Shaping a minibinder against thymidylate kinase

The surface our binder covers on thymidylate kinase is built mostly from helices and the loops between them. It offers a patch of leucine and proline bordered by charged side chains and, further along the chain, a group of phenylalanines with an arginine at its edge.

Here is the target: MSVSIQTNAPSAQTSTASSTLPESNASQTTTAPIVGRFISFEGTEGVGKTTAIEQLCLQLEKNGIQYLRTREPGGSPFAERLRDILLDPATEIEDDTELLLLFAARCDHMQQVILPALQRGTWVVCDRFTDSTIAYQGFGRGHGDKAILTKIETLIEQFVIQLPELTLWLDLPVAEGMARANKRSAADRFEQQAMAFFTWVHTGFSQLASSHPERIQRIDASGSTDEVSARIWQAVVDRFDVE

And here is the starting design, a helical minibinder of 94 residues: MSEARRELARFQRSLQGRLERAMRAVEDDPDAAHEVKRLTWALETLAELQRRLAEGGDDEVAAIDAETEVLVGRLFRFAFLLGSERFARGLFSN

Co-folded model of the target and the binder:
Amino acid sequence: MSVSIQTNAPSAQTSTASSTLPESNASQTTTAPIVGRFISFEGTEGVGKTTAIEQLCLQLEKNGIQYLRTREPGGSPFAERLRDILLDPATEIEDDTELLLLFAARCDHMQQVILPALQRGTWVVCDRFTDSTIAYQGFGRGHGDKAILTKIETLIEQFVIQLPELTLWLDLPVAEGMARANKRSAADRFEQQAMAFFTWVHTGFSQLASSHPERIQRIDASGSTDEVSARIWQAVVDRFDVE
Amino acid sequence: MSEARRELARFQRSLQGRLERAMRAVEDDPDAAHEVKRLTWALETLAELQRRLAEGGDDEVAAIDAETEVLVGRLFRFAFLLGSERFARGLFSN
């Protein structure tokens, strides 16, 4: 999968297009590009992702950066309708149908919301994206089965135009959260399956981060909100050279 | 068999507690409405499994065990698509 990103930093270009120079050079200078940055947040539930996103958005505002906060599944009018269908327990569909609906929603979200914002110079902060599908459907439900992972990867390759430039994986050890849950009765089938499910999801995120270190940055989600938010902001500053 | 009945009863109580928490959250979090709907559906499905176990006895145990695993899998299929921190907090906070 190609993450063909315009890498022209807002402050770092060579030619001046304000003169009578050929217009083609003007589109490639630092004075011209207003391409937004595409950031996604990933992680299991309970890691503090909502608060972390809020804090990043506050930092973007403080730095005068235009941004759009969005989420998946959903984010566009049509994708939100698909989200409602996916979340309705009356929807009885097979796993493949679920994947196709997830990617239909994602395709519309990309085309109607994300790409237009990036092209305007607006940053996009997206709560979950393709990595969630791999982690939850591929690992949580599929237990890392290669046929299922290949299917998801094929859909990403064929239908996802652009991946995030930076994915912030908020990592909190599953054992820490589950040690607290395990004080409940050992016979609670729901809690036991939830533990196994989240362990598989965490494995999925860990393997994704190992496979894509150029895009996915692990953020230690332990500690205070301020500590986690500082780690996130530093990752954004380092990646995008924000001042 | 009596173990199967006790397991389903514990599961039912756990889901009911989660439903009550989700219902308290619904005015503050629109995604909690989806959680209420899912938990209501799960409790209705579980009640049918409990009824079948009571009527069919040992002959139903294997089928009910399999259907309970499907129920749990379906319950989790959608929980994380919402990004709902409220649902997960019940799993990781005590």

Every structure and binding effect we discuss is a computed prediction, and none is an experimental finding. Each variant is made from the best design so far, the incumbent, and is compared with it.

With Phe87→Trp, the binder is predicted to hold the target about as firmly as before. This position in the binder's fourth helix originally rests against target Phe190. The larger tryptophan finds no lasting partner and the pose shifts, bringing binder Phe76 against target Gln193 and binder Phe78 against target Asp88. Those gains may offset the loss. The starting design stays.

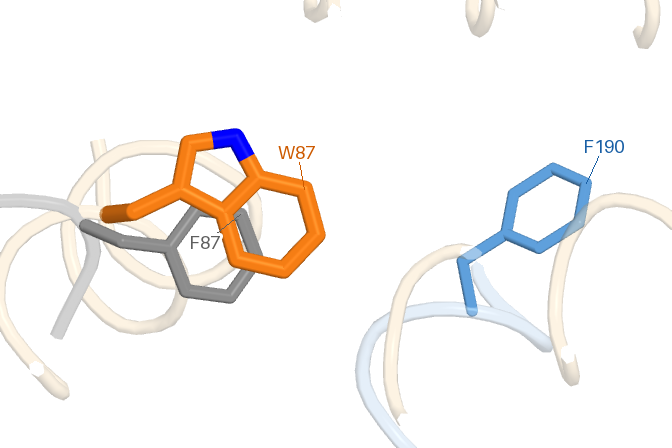
Phe87→Trp is shown beside target Phe190, with the old side chain gray, the new one orange and target residues blue. Only one of the repeated predictions is pictured each time, with dashes for its possible hydrogen bonds; the discussion ignores those that don't recur across predictions.

Relative to the incumbent, Asp65→Val makes the design a better predicted binder. On the third helix, the aspartate forms a salt bridge with target Arg189, whereas valine packs against that arginine. Binder Glu7 and Glu69 now reach target Phe190, and binder Arg77 pairs with target Asp95, although binder Phe11 and Leu91 lose packing contacts. An arginine has a greasy stem as well as a charged tip, and covering it may be worth more here than pairing charges. We carry Val65 forward.

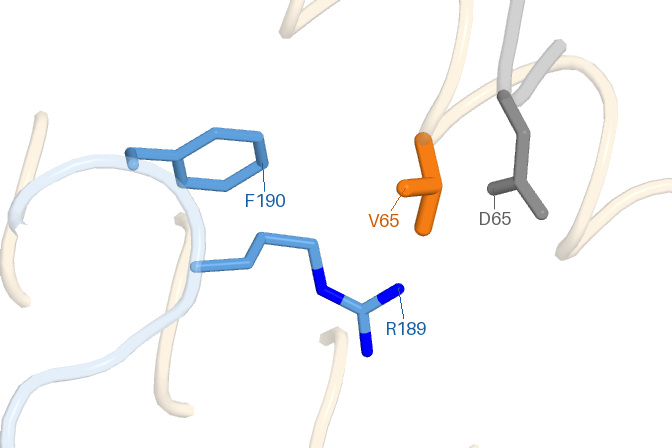
Asp65→Val is shown with target Arg189 and Phe190.

Judged against the incumbent, the Val72→Ile + Phe92→Leu variant has a looser modelled hold. On the third helix, position 72 keeps target Gln193 but trades Phe190 for Ala194. On the fourth, position 92 leaves target Phe190, Glu191 and Ala194 for Met178. Binder Glu69 also loses its contacts with target Phe190 and Gln193. Uncovering Phe190 is a plausible cost, though we cannot assign it to either mutation alone. Both are dropped.

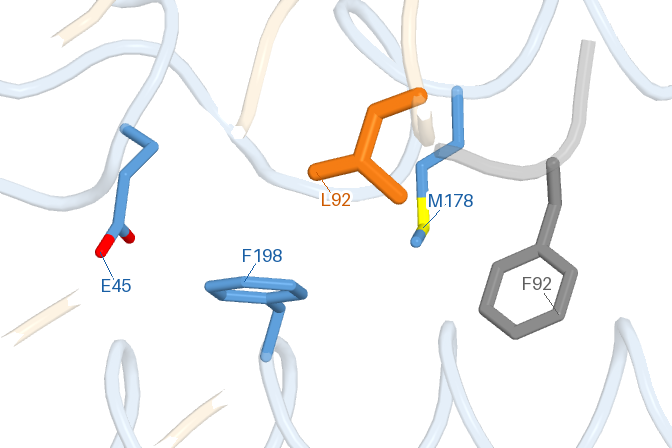
Phe92→Leu is shown with target Glu45, Met178 and Phe198, the old binder overlaid on the new pose.

As long as Leu81→Ile is included, the binder is expected to underperform the incumbent. This third-helix leucine touches target Pro73 and Leu87, and its backbone hydrogen-bonds to target Arg83. Isoleucine adds target Leu86 but loses that bond, and the hydrogen bonds from binder Arg77 to target Ile93 and binder Phe80 to target Arg128 go too. Branching close to the backbone may disturb how this stretch sits. Leucine stays.

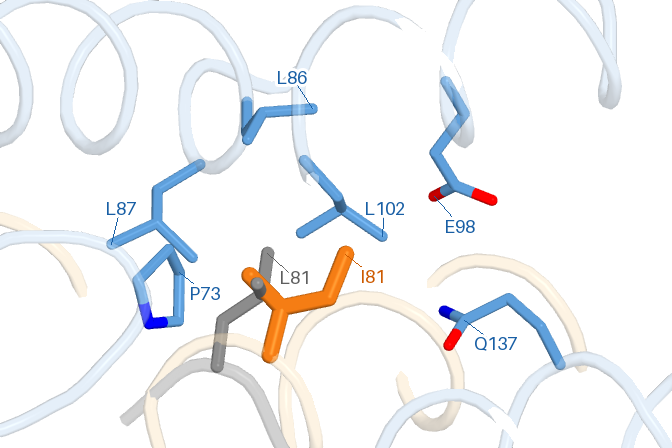
Leu81→Ile is shown among target Pro73, Leu86, Leu87, Glu98, Leu102 and Gln137.

With Phe76→Leu, the binder holds the target more firmly in the prediction. The phenylalanine, on the third helix, lies against target Ala194 and Phe197. Leucine keeps both and also reaches target Phe198, as does binder Ala79, while binder Arg77 loses its hydrogen bond to target Ile93. The smaller side chain probably lets the helix settle more snugly against this aromatic patch. Leu76 joins the incumbent.

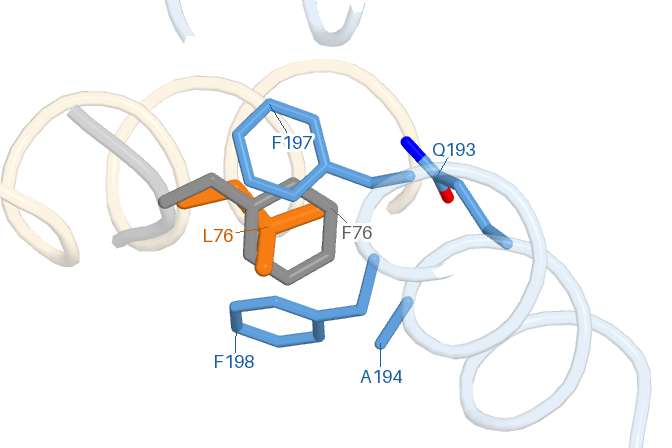
Phe76→Leu is shown with target Gln193, Ala194, Phe197 and Phe198.

Relative to the incumbent, Phe80→His gives a roughly equivalent predicted binder. Here the third helix sets a phenylalanine against target Pro73, Leu102, Tyr136 and Gln137, with a backbone hydrogen bond to target Arg128. Histidine keeps that bond, packs against Arg128 and Tyr136, and adds a backbone bond to target Glu45. Polar contact seems to make up for lost hydrophobic packing, and the incumbent is unchanged.

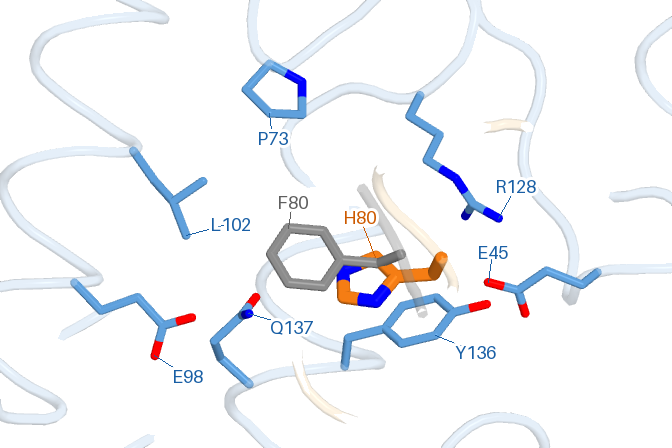
Phe80→His is shown among target Glu45, Pro73, Leu102, Arg128, Tyr136 and Gln137.

Judged against the incumbent, the Ala4→Leu variant's computed hold is neither firmer nor looser. The alanine, on the first helix, has no stable contact with the target. Leucine reaches target Phe190, but binder Leu8 leaves that same ring, and binder Phe80 leaves target Gln137. It looks as though one leucine simply replaces another. We keep the alanine.

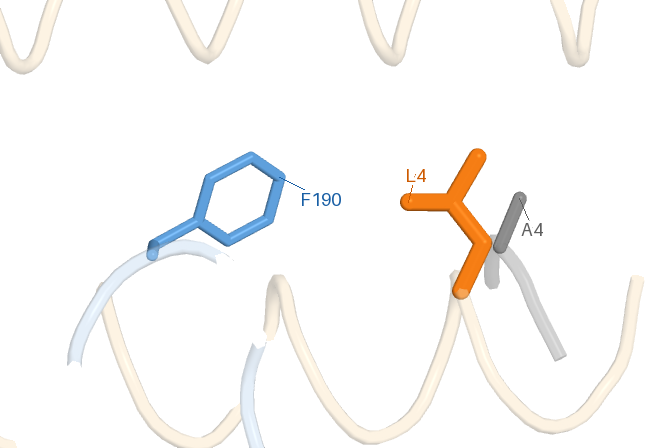
Ala4→Leu is shown beside target Phe190.

As long as Arg10→Ala + Val65→Asp + Leu76→Phe is included, the binder is predicted to fall far behind the incumbent. On the first helix, alanine gives up the arginine's salt bridge with target Asp188. Position 65 exchanges packing against target Arg189 and Phe190 for a salt bridge with Arg189, while position 76 keeps its neighbors and adds target Gln193. Among other changes, binder Asp31 loses its salt bridge with target Arg71. Two of these mutations undo earlier gains, which probably contributes, but we cannot separate the three effects. None is kept.

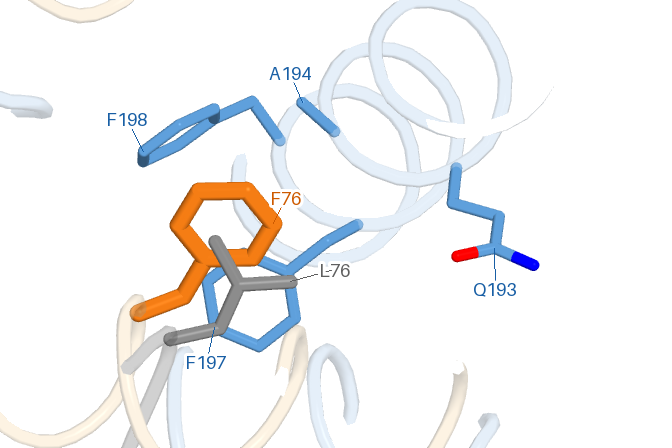
Leu76→Phe is shown with target Gln193, Ala194, Phe197 and Phe198.

With Leu81→Tyr, the modelled binder holds the target about as firmly as the incumbent does. Tyrosine preserves the leucine's packing and its backbone bond to target Arg83, then extends to target Leu102 and hydrogen-bonds to target Glu98. Set beside isoleucine, this suggests that the position tolerates bulk if the backbone bonding survives. The contacts do not explain why the additions bring no gain. Leucine remains.

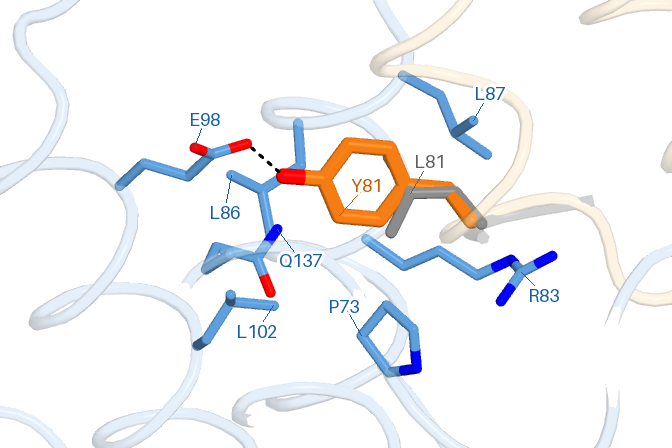
Leu81→Tyr is shown among target Pro73, Arg83, Leu86, Leu87, Glu98 and Leu102.

Relative to the incumbent, Arg38→Glu + Glu85→Asp makes a better binder in the computation. On the second helix, the arginine leans on target Leu87, whereas glutamate only grazes Leu87 and Pro89. In the binder's loop, the shorter acid at 85 moves a hydrogen bond from the backbone of target Gly48 to that of Gly46. New hydrogen bonds also join binder Arg77 to target Leu86 and binder Leu82 to target Arg83, though some packing is lost elsewhere. Better seating of the third helix may be the reason, and both mutations go forward with the credit undivided.

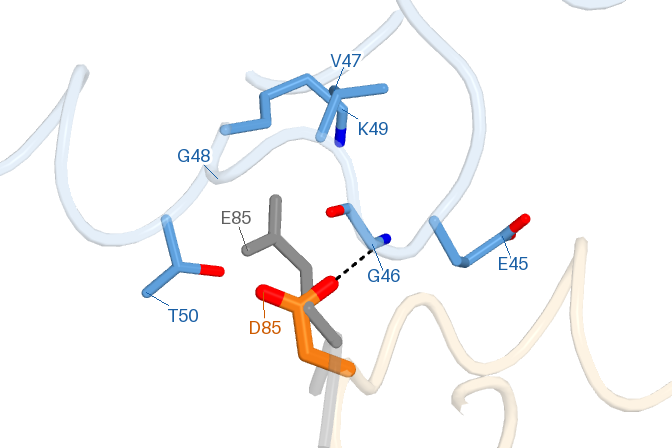
Glu85→Asp is shown along the target stretch from Glu45 to Thr50.

Judged against the incumbent, the Glu7→Asp variant's predicted hold is much the same. This first-helix glutamate lies along target Asp188, Arg189 and Phe190, forming a salt bridge with the arginine and a hydrogen bond to its backbone. Aspartate loses that hydrogen bond and the packing against Arg189, but keeps both the salt bridge and the like-charged neighbor Asp188. The similar charge balance may explain the tie. Glutamate stays.

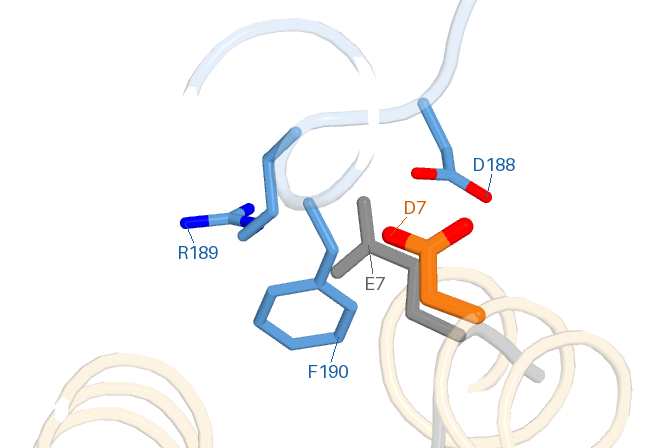
Glu7→Asp is shown with target Asp188, Arg189 and Phe190.

As long as Glu7→Ile is included, the binder is expected to track the incumbent closely. Isoleucine still touches target Asp188 and Phe190, but sheds both the attraction to Arg189 and the repulsion from Asp188. Meanwhile binder Glu69 pairs with target Arg189 and binder Arg10 with target Glu191, while binder Leu8 leaves target Phe190. These exchanges apparently cancel, and the mutation is left behind.

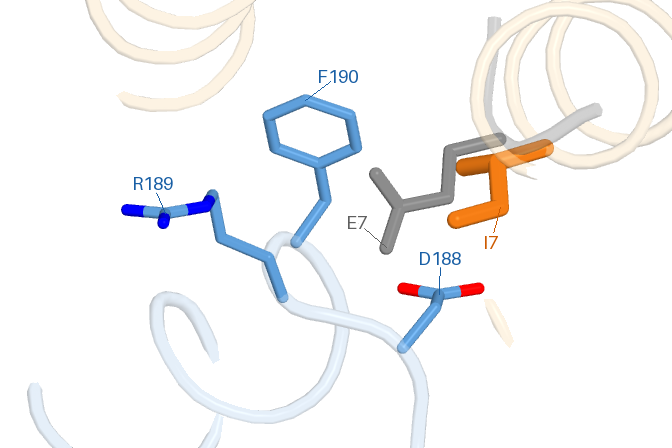
Glu7→Ile is shown with target Asp188, Arg189 and Phe190.

With Glu3→Trp, the binder is computed to hold the target about as firmly as before. Near the start of the first helix, the glutamate only brushes target Arg189. Tryptophan lies against it, but binder Glu7 loses its packing and salt bridge there, and binder Glu69 takes up the pairing. The arginine seems to change partners without net benefit, so the incumbent stands.

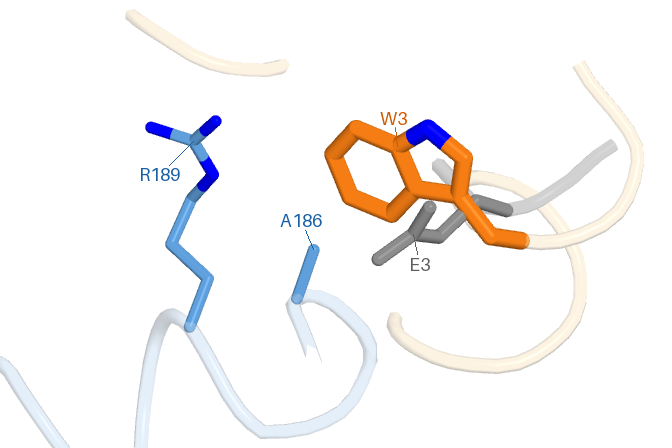
Glu3→Trp is shown with target Ala186 and Arg189.

Relative to the incumbent, Phe80→His makes the design a better predicted binder. In this background the phenylalanine sits against target Arg128, Ser132 and Tyr136. Histidine keeps Arg128 and Tyr136, and the backbone hydrogen bond moves from target Arg128 to Glu45. Binder Val65 gains target Phe190 and binder Arg77 gains target Arg141, while binder Leu81 leaves target Leu86. Remember that the same mutation is neutral before Arg38→Glu + Glu85→Asp. The phenylalanine now lacks its earlier contacts with target Pro73 and Leu102, so a smaller, polar ring may have less to give up. We keep His80.

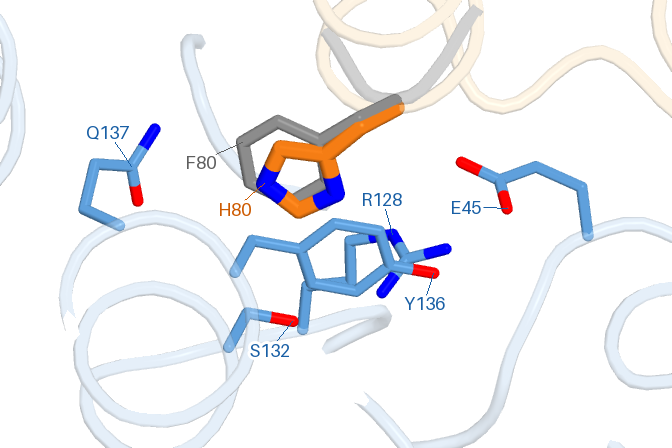
Phe80→His is shown with target Glu45, Arg128, Ser132, Tyr136 and Gln137.

Judged against the incumbent, the Trp41→Ser + Glu69→Arg + Arg86→Asp variant has a firmer predicted hold. Serine on the second helix still touches target Pro89. Arginine on the third keeps the glutamate's contacts, adds a hydrogen bond to target Gln193 and packs against target Arg189 despite their like charges. Loop position 86 goes from no lasting contact to skimming target Glu45. Elsewhere, binder Arg10 settles against target Asp188 and Glu191, and binder Asp31 pairs with target Arg71, while binder Arg74, His80 and Asp85 lose hydrogen bonds. The longer reach at 69 may help, but no variant isolates it. All three go forward.

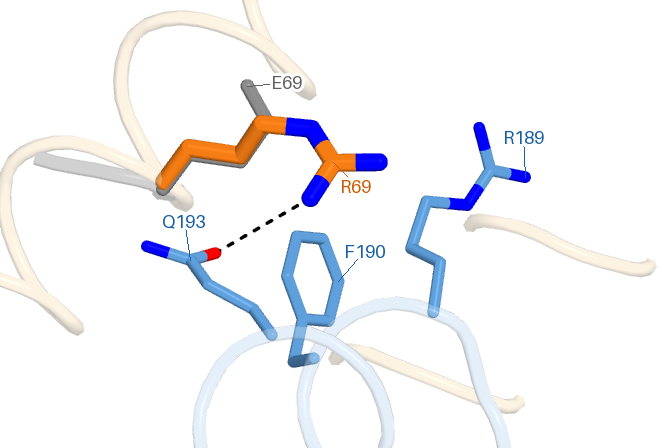
Glu69→Arg is shown with target Arg189, Phe190 and Gln193.

That variant is the best overall, and it is predicted to bind far better than the start. It carries Arg38→Glu + Trp41→Ser + Asp65→Val + Glu69→Arg + Phe76→Leu + Phe80→His + Glu85→Asp + Arg86→Asp.

Here is its sequence: MSEARRELARFQRSLQGRLERAMRAVEDDPDAAHEVKELTSALETLAELQRRLAEGGDDEVAAIVAETRVLVGRLLRFAHLLGSDDFARGLFSN

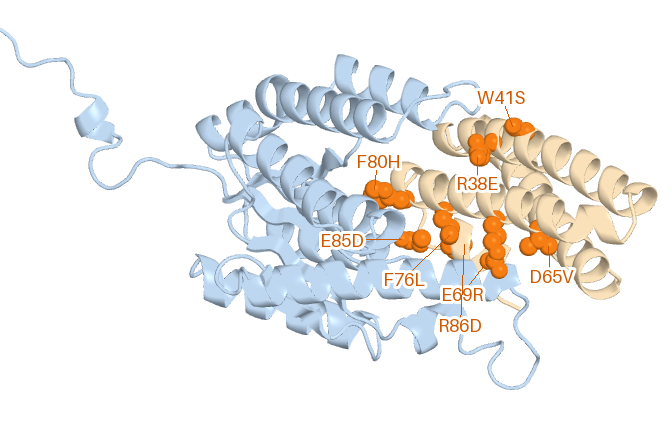
The final complex is shown with the target pale blue, the binder pale orange and the side chains that differ from the start as orange spheres.

So what does this target want? The predictions favor compact aliphatic side chains on the binder's third helix, with Val65 against target Arg189 and Phe190, and Leu76 against target Ala194, Phe197 and Phe198. Binder Val72 and Phe92 complete that patch. Further along, they favor histidine at binder position 80, beside target Arg128 and Tyr136, once binder Glu38 and Asp85 are present. Position 81 suits leucine or tyrosine, which preserve the backbone bond to target Arg83. Binder Arg69 is favored in the company of Ser41 and Asp86.

Around this packing, the modelled interface matches charges: binder Arg10 with target Asp188 and Glu191, binder Asp31 with target Arg71 and Arg83, binder Lys37 with target Asp88, and binder Arg77 with target Glu98, though none of these is tested alone. The predictions argue against aspartate at binder position 65, phenylalanine at 76, isoleucine at 81, and Val72→Ile + Phe92→Leu. They also see little value in extra bulk at the start of the first helix, where a new contact tends to displace one the binder already has.